Biochemist: The target is a winged helix-turn-helix transcriptional regulator from a Nanoarchaeota archaeon.

Target sequence: MEENDQSVFVEVFGDNPVIKILDVMISGRGFDYSKADLVRCANISMATVNRELPKLIEKGIIKYTRKIGKAKLYVLNYDSSIAHDIVKLRNTIINDIINREFGSEVKPIELEPVEQKVAVAH

Starting binder: MESRREVAERLLAELERFRARLREFEEKISSLSPPEREEFEELLERMEKPIEAVEKALKKSPSKRTLRLAAELLDAFESELEQMEIRFEALKKQ

Backbone model:
Amino acid sequence: MEENDQSVFVEVFGDNPVIKILDVMISGRGFDYSKADLVRCANISMATVNRELPKLIEKGIIKYTRKIGKAKLYVLNYDSSIAHDIVKLRNTIINDIINREFGSEVKPIELEPVEQKVAVAH
Amino acid sequence: MESRREVAERLLAELERFRARLREFEEKISSLSPPEREEFEELLERMEKPIEAVEKALKKSPSKRTLRLAAELLDAFESELEQMEIRFEALKKQ
């Protein structure tokens, strides 16, 4: 029952802090987050956020946006190819789960091979 | 205290609005050259069956999992359409 209520991203990759931070930020596109928001939304400790968030920033996956009062805010860095590919992976996983769980109503698409210049001998 | 039925109806309304955005985008890409237009058309085509499947599930007695999956699918597809729109605008400015 509780296991059935987690996001598909966490379901597939597991309940760990980095995955939960990414899940929150991918799902909340258009919003930036304070560390306190990440503690609340990702259900992780502030100690964990303080340990993991700087690593994601250093890798360019998350970036600082602005400060409101004393709170620094952060967002998923959509200019990063890594962040972009993580989002595409999450979207692929969701689509795959939907097709599997509801796929009895979806007919397979059969594609004929496409001839193109012959790079096929690899 | 929103009931499962109320959530399902809200998600169905959101999906209807998203379909309107898809139709608008399909009209925009019609002027592109075939390679570029076909790339967008393939991406849009992949959305059709998942959306249809989720809509059918929402019209039945959806579980909490079904409601969450529907919301996640909508968010994922909105994200993809936004990226397609950005890419379309970049192509227009060439």

Structural biologist: All the structures and binding outcomes here are computed, not measured.

Biochemist: The first candidate changes Asp75 to Ser in the binder's third helix. The aspartate forms salt bridges with target Arg29 and Arg90, plus a backbone hydrogen bond to Arg29. True or false: predicted binding changes very little.

Structural biologist: False; it deteriorates. Serine only grazes Arg90, and binder Ser79 loses contact with Arg29. These arginines probably need a negative partner.

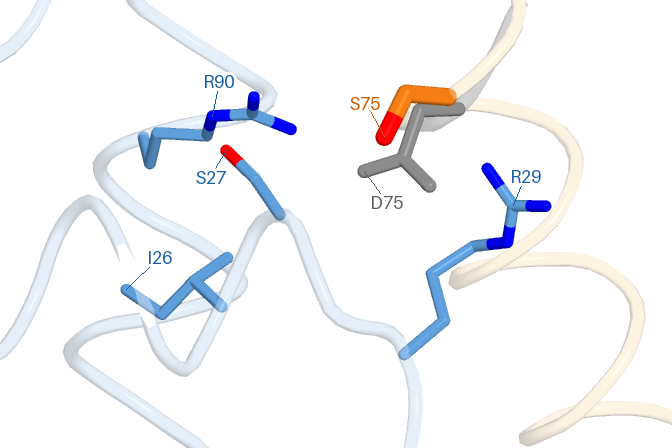
Asp75 to Ser near target Arg29 and Arg90, with the old side chain gray, the new one orange and target residues blue. Here and below, any dashes link polar atoms that lie close in one sampled model; the text follows the consensus of the predictions, so the two can differ.

Biochemist: What is the expected effect of Leu73 to Trp with Glu80 to Gln? These third-helix residues rest against target Ile94 and Asn91, respectively.

Structural biologist: Binding is expected to diminish greatly. The binder shifts, with tryptophan touching target Ile94 and Ile98 and glutamine moving to Leu111. The ring may be too bulky, though either change could be responsible.

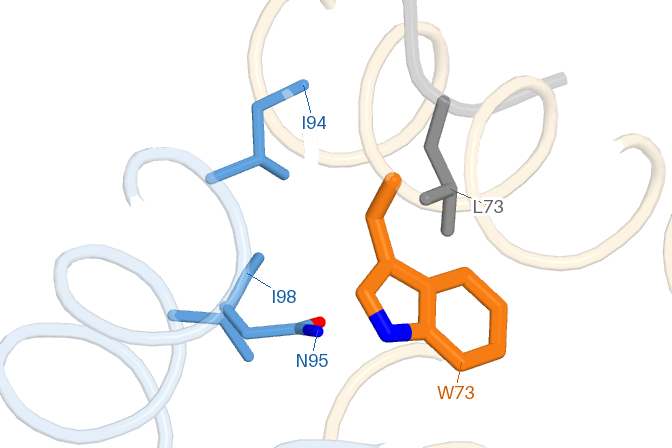
Leu73 to Trp, with target Ile94, Asn95 and Ile98.

Biochemist: Ala76, on the same helix, sits against target Asn91. With Ala76 to Ser, does the binder hold on as well?

Structural biologist: No, it is predicted to hold less well. Serine hydrogen-bonds to Asn91, but the binder moves, losing hydrogen bonds to target Gln6 and Arg29. The new bond apparently fails to compensate.

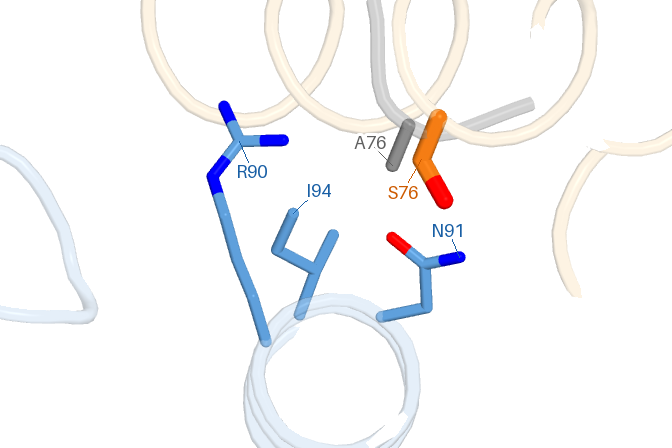
Ala76 to Ser, with target Arg90, Asn91 and Ile94.

Biochemist: Would Asp75 to Leu with Glu78 to Met disrupt binding? Both acids pair with target Arg29, and Asp75 also with Arg90.

Structural biologist: Yes, severely, in the prediction, which finds no reliable placement for the binder. Hydrophobic side chains cannot balance arginine's charge, a likely explanation for the pair's effect.

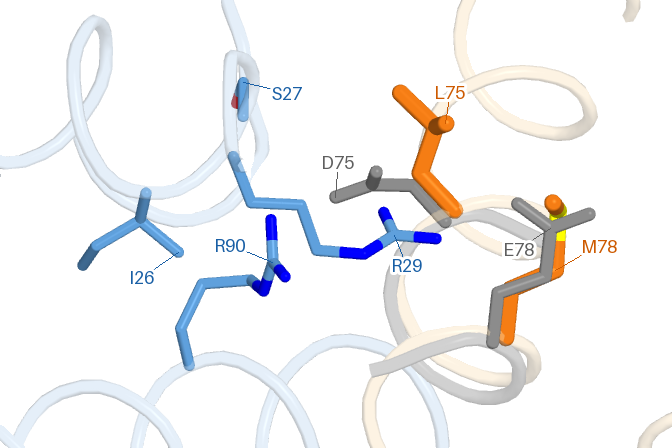
Asp75 to Leu and Glu78 to Met, with target Arg29 and Arg90.

Biochemist: Early in the third helix, Arg65 forms salt bridges with target Glu11 and Glu101, and Thr66 touches Phe102. True or false: Arg65 to Val with Thr66 to Asn leaves predicted binding much the same.

Structural biologist: False; it deteriorates sharply, and the binder's position becomes uncertain. Valine has no charge to offer the glutamates, and asparagine lacks threonine's methyl group for the aromatic ring. Either loss could matter.

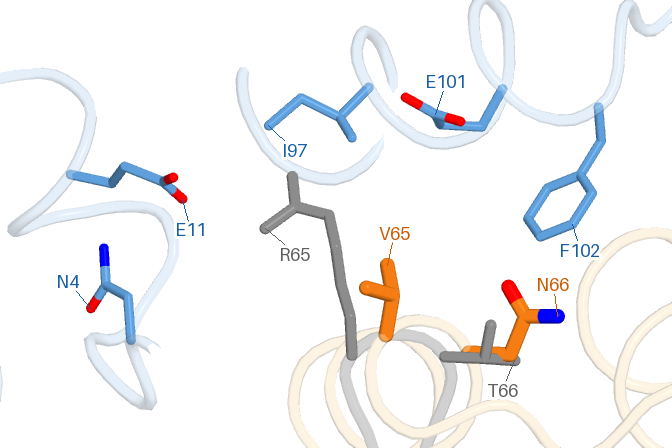
Arg65 to Val and Thr66 to Asn, with target Glu11, Glu101 and Phe102.

Biochemist: What should Arg68 to Asp do? The arginine lies along the target's N-terminal loop, hydrogen-bonding to the backbone of Asn4, Asp5 and Gln6.

Structural biologist: It is expected to weaken binding greatly, leaving no trustworthy binding geometry. Aspartate cannot donate hydrogen bonds to backbone carbonyls, and this acidic stretch probably repels it.

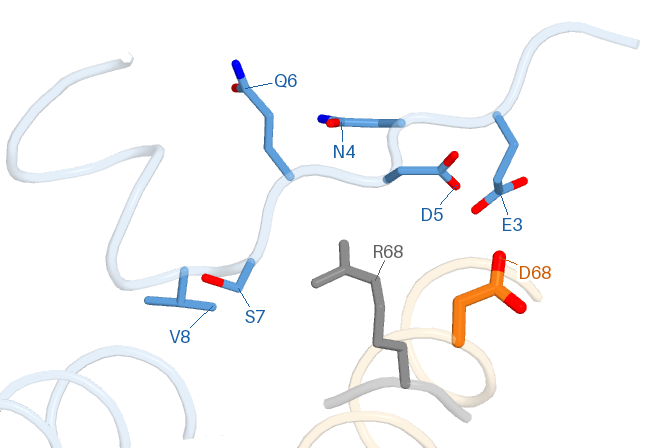
Arg68 to Asp, with target Asn4, Asp5 and Gln6.

Biochemist: Glu80 touches target Asn91, and Glu82 pairs with target Arg29. Does a candidate with Glu80 to Asn and Glu82 to Arg hold on as well?

Structural biologist: No, its predicted hold is far weaker, with no dependable arrangement. Arg82 could repel Arg29, although the shorter side chain at 80 may contribute too.

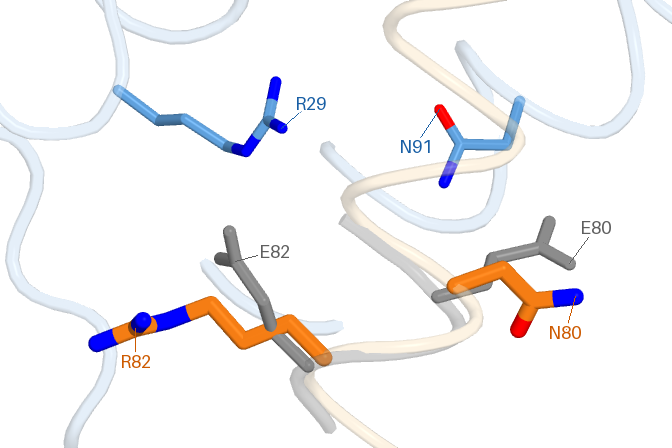
Glu80 to Asn and Glu82 to Arg, with target Arg29 and Asn91.

Biochemist: Would Phe77 to Ser disrupt binding? This third-helix phenylalanine only brushes target Asn95.

Structural biologist: No, it enhances predicted binding, and this becomes the working design. Serine makes no lasting contact with the target, so the contacts don't explain the gain.

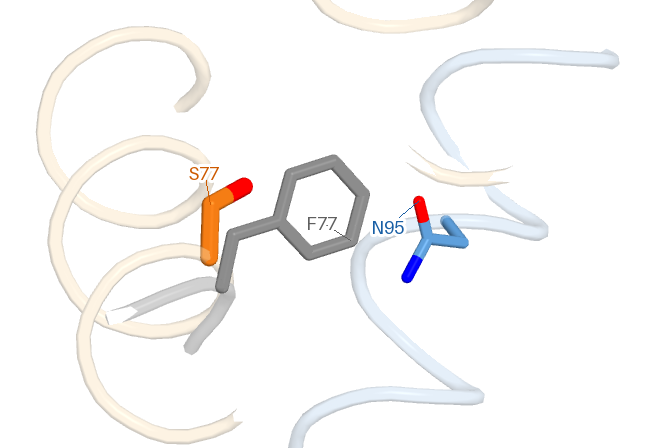
Phe77 to Ser, with target Asn95.

Biochemist: Ala76 touches target Asn91, and Ser79 leans on target Arg29. True or false: compared with the new working design, Ala76 to Val with Ser79 to Asn hardly alters predicted binding.

Structural biologist: False; it worsens. Valine reaches target Arg90, Asn91 and Ile94, while asparagine merely skims Ile26 and Arg29. The binder shifts, and Arg29 loses its hydrogen bond with Asp75 and salt bridge with Glu82. Added bulk at either position may displace the helix.

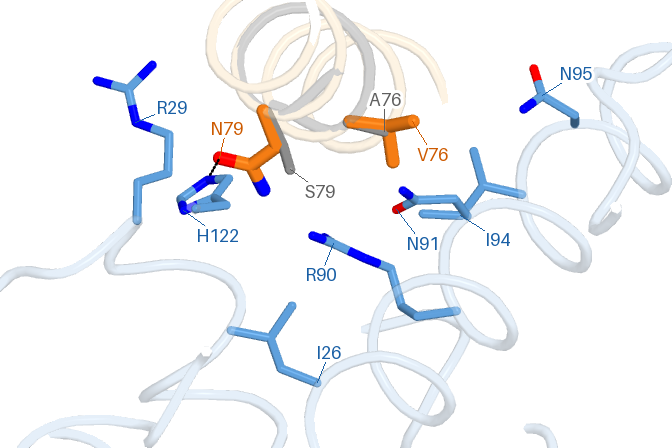
Ala76 to Val and Ser79 to Asn, with target Arg29, Arg90, Asn91 and Ile94.

Biochemist: What is the expected effect of Ala53 to Ser with Ala76 to Ile? Ala53, in the second helix, lightly touches target Ile98 and Phe102; Ala76 meets Asn91.

Structural biologist: Much weaker binding is expected. Serine hydrogen-bonds to target Ser104, and isoleucine contacts Arg90, Asn91 and Ile94. But the binder moves, separating Leu73 from Ile94 and Asp75 from Arg29. I suspect crowding at 76, though this pair cannot establish that.

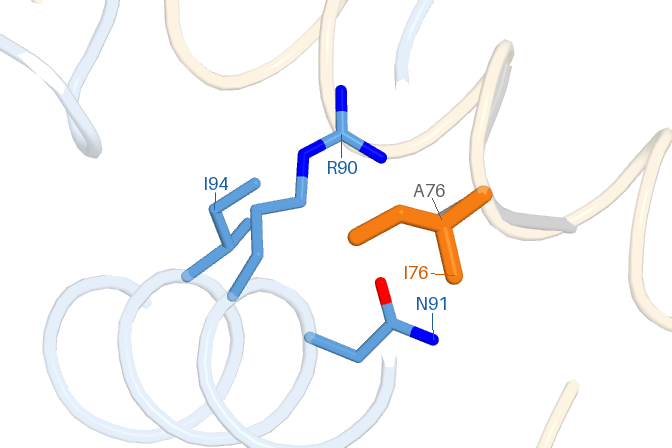
Ala76 to Ile, with target Arg90, Asn91 and Ile94.

Biochemist: In the working design, Arg68 hydrogen-bonds to the backbone of target Gln6 and pairs with Glu11, while Glu78 pairs with Arg29. With Arg68 to Ala and Glu78 to Lys, is the hold as good?

Structural biologist: No, it is predicted to be weaker. Alanine just grazes target Met1, and lysine scarcely meets Arg29. Both changes remove salt bridges, which probably accounts for their combined cost.

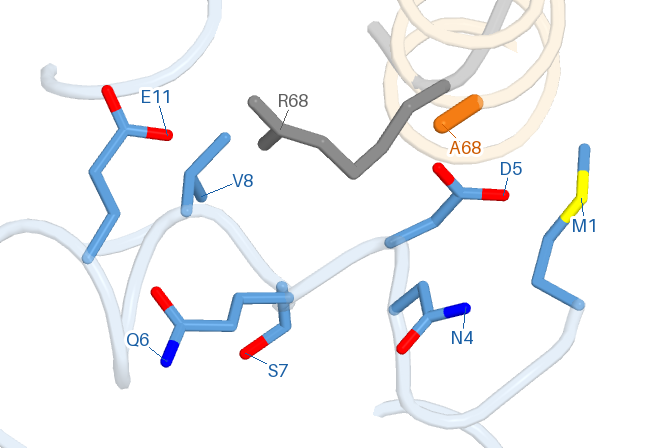
Arg68 to Ala, with target Met1, Gln6 and Glu11.

Biochemist: Would Asp75 to Tyr with Glu80 to Tyr disrupt binding? Asp75 engages target Arg29 and Arg90, and Glu80 lies against Asn91.

Structural biologist: Yes, predicted binding falls steeply, and the binder cannot be placed with confidence. Losing the charge at 75 again seems costly, and the large rings may add crowding.

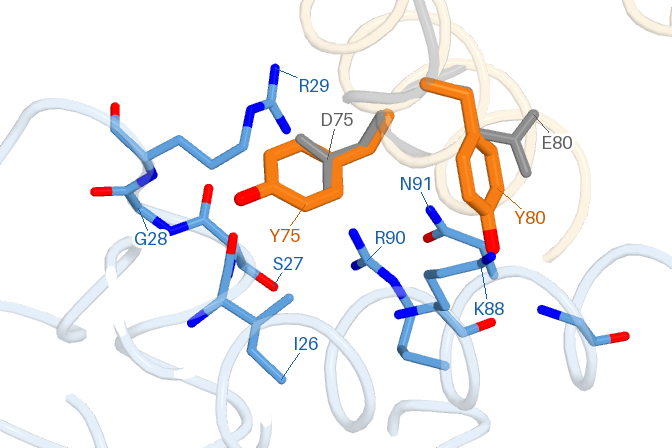
Asp75 to Tyr and Glu80 to Tyr, with target Arg29, Arg90 and Asn91.

Biochemist: Glu72, midway along the third helix, touches target Ser7, Val8 and Ile94 and hydrogen-bonds to Val8's backbone. Glu78 pairs with Arg29. True or false: Glu72 to Leu with Glu78 to His makes little predicted difference.

Structural biologist: False; modelled binding is far worse. Leucine keeps only Ile94, and histidine finds no stable partner. The binder shifts, and Arg68 lets go of target Gln6. Glu72 may anchor that loop through a hydrogen bond leucine cannot make, but its role isn't isolated.

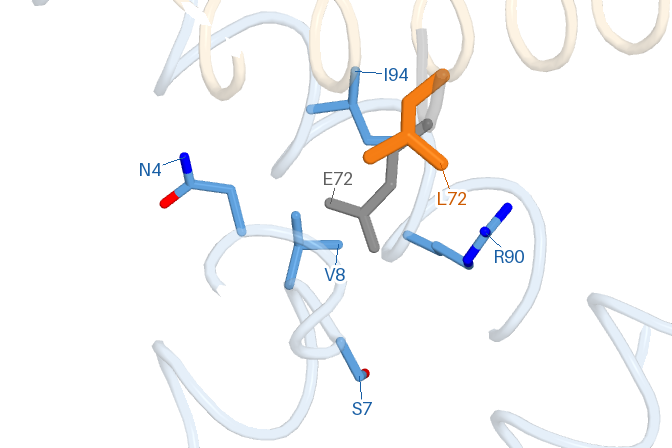
Glu72 to Leu, with target Ser7, Val8 and Ile94.

Biochemist: What do you expect from Pro50 to Asn with Arg87 to Tyr? The second-helix proline brushes target Asn95 and Ile98; the third-helix arginine makes no consistent contact.

Structural biologist: They are expected to enhance binding, and both join Ser77 in the working design. Asn50 hydrogen-bonds to the side chain and backbone of target Asn95 and rests against Ile98, while Tyr87 stays clear. Binder Arg46 also bonds to Asn95, Ala53 settles against Phe102, and Ala76 reaches Ile94. Asparagine's amide is a plausible cause, and removing proline may regularize the helix, but Tyr87 could contribute indirectly.

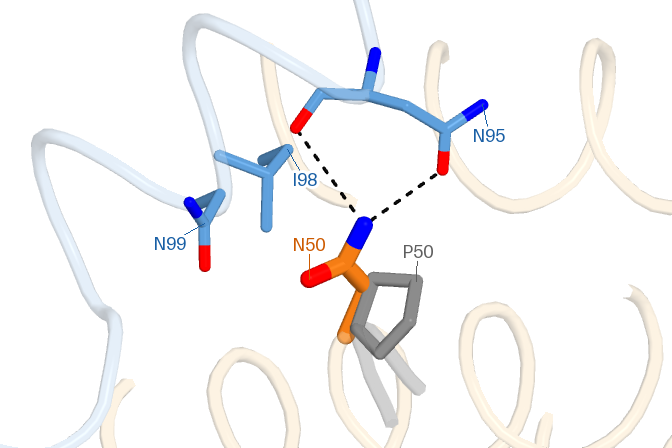
Pro50 to Asn, with target Asn95, Ile98 and Asn99.

Biochemist: Leu73 now lies against target Ile94 and Ile98. Does Leu73 to Lys hold on as well?

Structural biologist: No, it is predicted to hold far less well. Lysine keeps those contacts and hydrogen-bonds to target Asn95, but binder Arg46 and Asn50 lose their bonds to that side chain. It probably disturbs this network while placing a charge beside a hydrophobic surface.

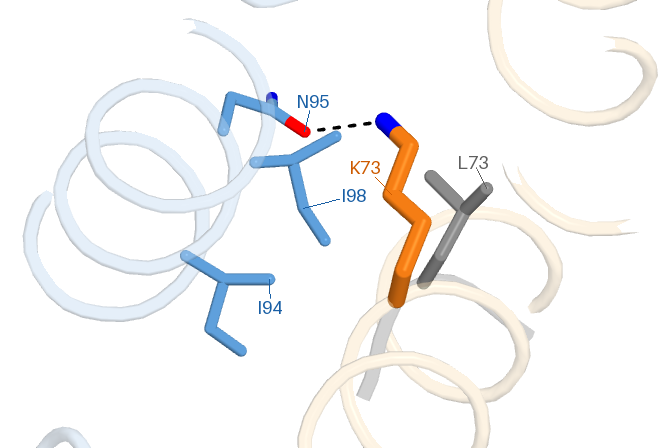
Leu73 to Lys, with target Ile94, Asn95 and Ile98.

Biochemist: Would Ala53 to Ser alone disrupt binding? The alanine now rests on target Phe102.

Structural biologist: No, predicted binding looks undisturbed, and the working design keeps alanine. Serine retains the contact and hydrogen-bonds to Phe102's backbone, perhaps offsetting bonds lost to target Asn4 and Arg29. That points toward Ile76 as the problem in the earlier pair, although the background differs.

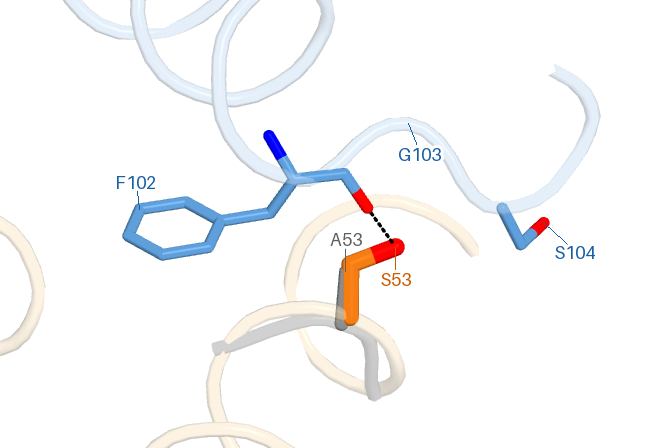
Ala53 to Ser, with target Phe102, Gly103 and Ser104.

Biochemist: Leu69, in the third helix, contacts target Ile97 and Phe102, and Ala76 contacts Asn91 and Ile94. True or false: Leu69 to Gly with Ala76 to Leu barely changes predicted binding.

Structural biologist: False; it deteriorates greatly, with no credible placement. Glycine removes a hydrophobic side chain and may loosen the helix, while leucine may crowd position 76. Their shares can't be separated.

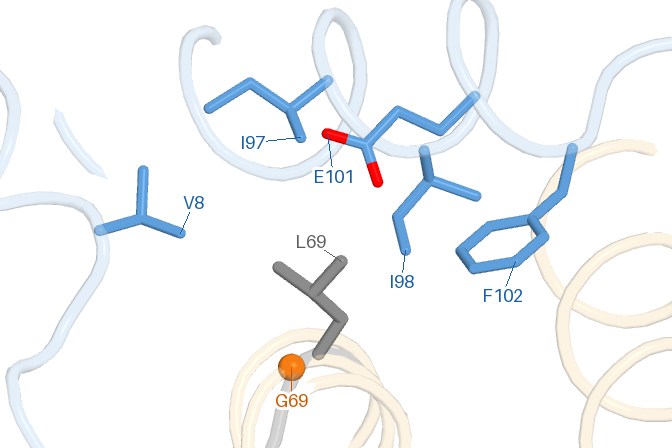
Leu69 to Gly, with target Ile97, Ile98 and Phe102.

Biochemist: Which design is best overall?

Structural biologist: The one carrying Phe77 to Ser, Pro50 to Asn and Arg87 to Tyr. It is predicted to bind far better than the start, with a confidently modelled interface.

Final binder: MESRREVAERLLAELERFRARLREFEEKISSLSPPEREEFEELLERMEKNIEAVEKALKKSPSKRTLRLAAELLDASESELEQMEIYFEALKKQ

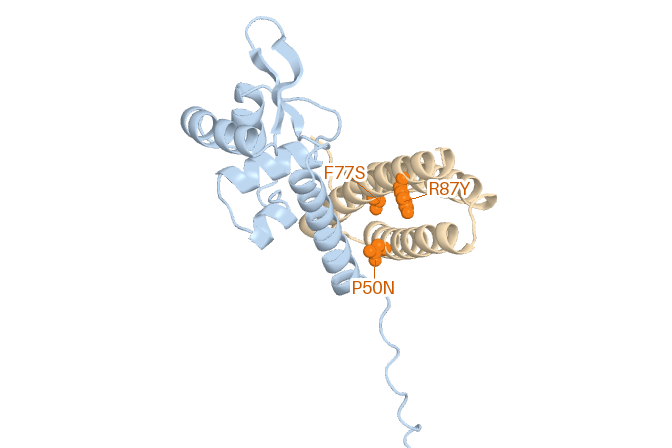
The final complex, with the target pale blue, the binder pale orange and side chains differing from the start as orange spheres.

Biochemist: What does this target want from a binder?

Structural biologist: The predictions favor leucines at binder positions 69 and 73 against target Ile94, Ile97, Ile98 and Phe102, supported by Val54, Ala57 and Thr66. Alanine suits 76, and either alanine or serine suits 53.

Around that hydrophobic center, they favor matching charges: binder Asp75, Glu78 and Glu82 around target Arg29, with Asp75 also meeting Arg90, and binder Arg65 facing Glu11 and Glu101. Binder Arg68 and Glu72 hydrogen-bond to the backbone near the target's N-terminus. Binder Arg46, Asn50 and Glu80 do so to target Asn95, and serine is preferred over phenylalanine at nearby 77. Many of these roles are inferred from paired changes or contacts alone.

The predictions argue against removing or reversing those charges, putting lysine or probably a bulky ring at 73, and enlarging 76. A new hydrogen bond or extra packing tends not to pay when it displaces the existing interface.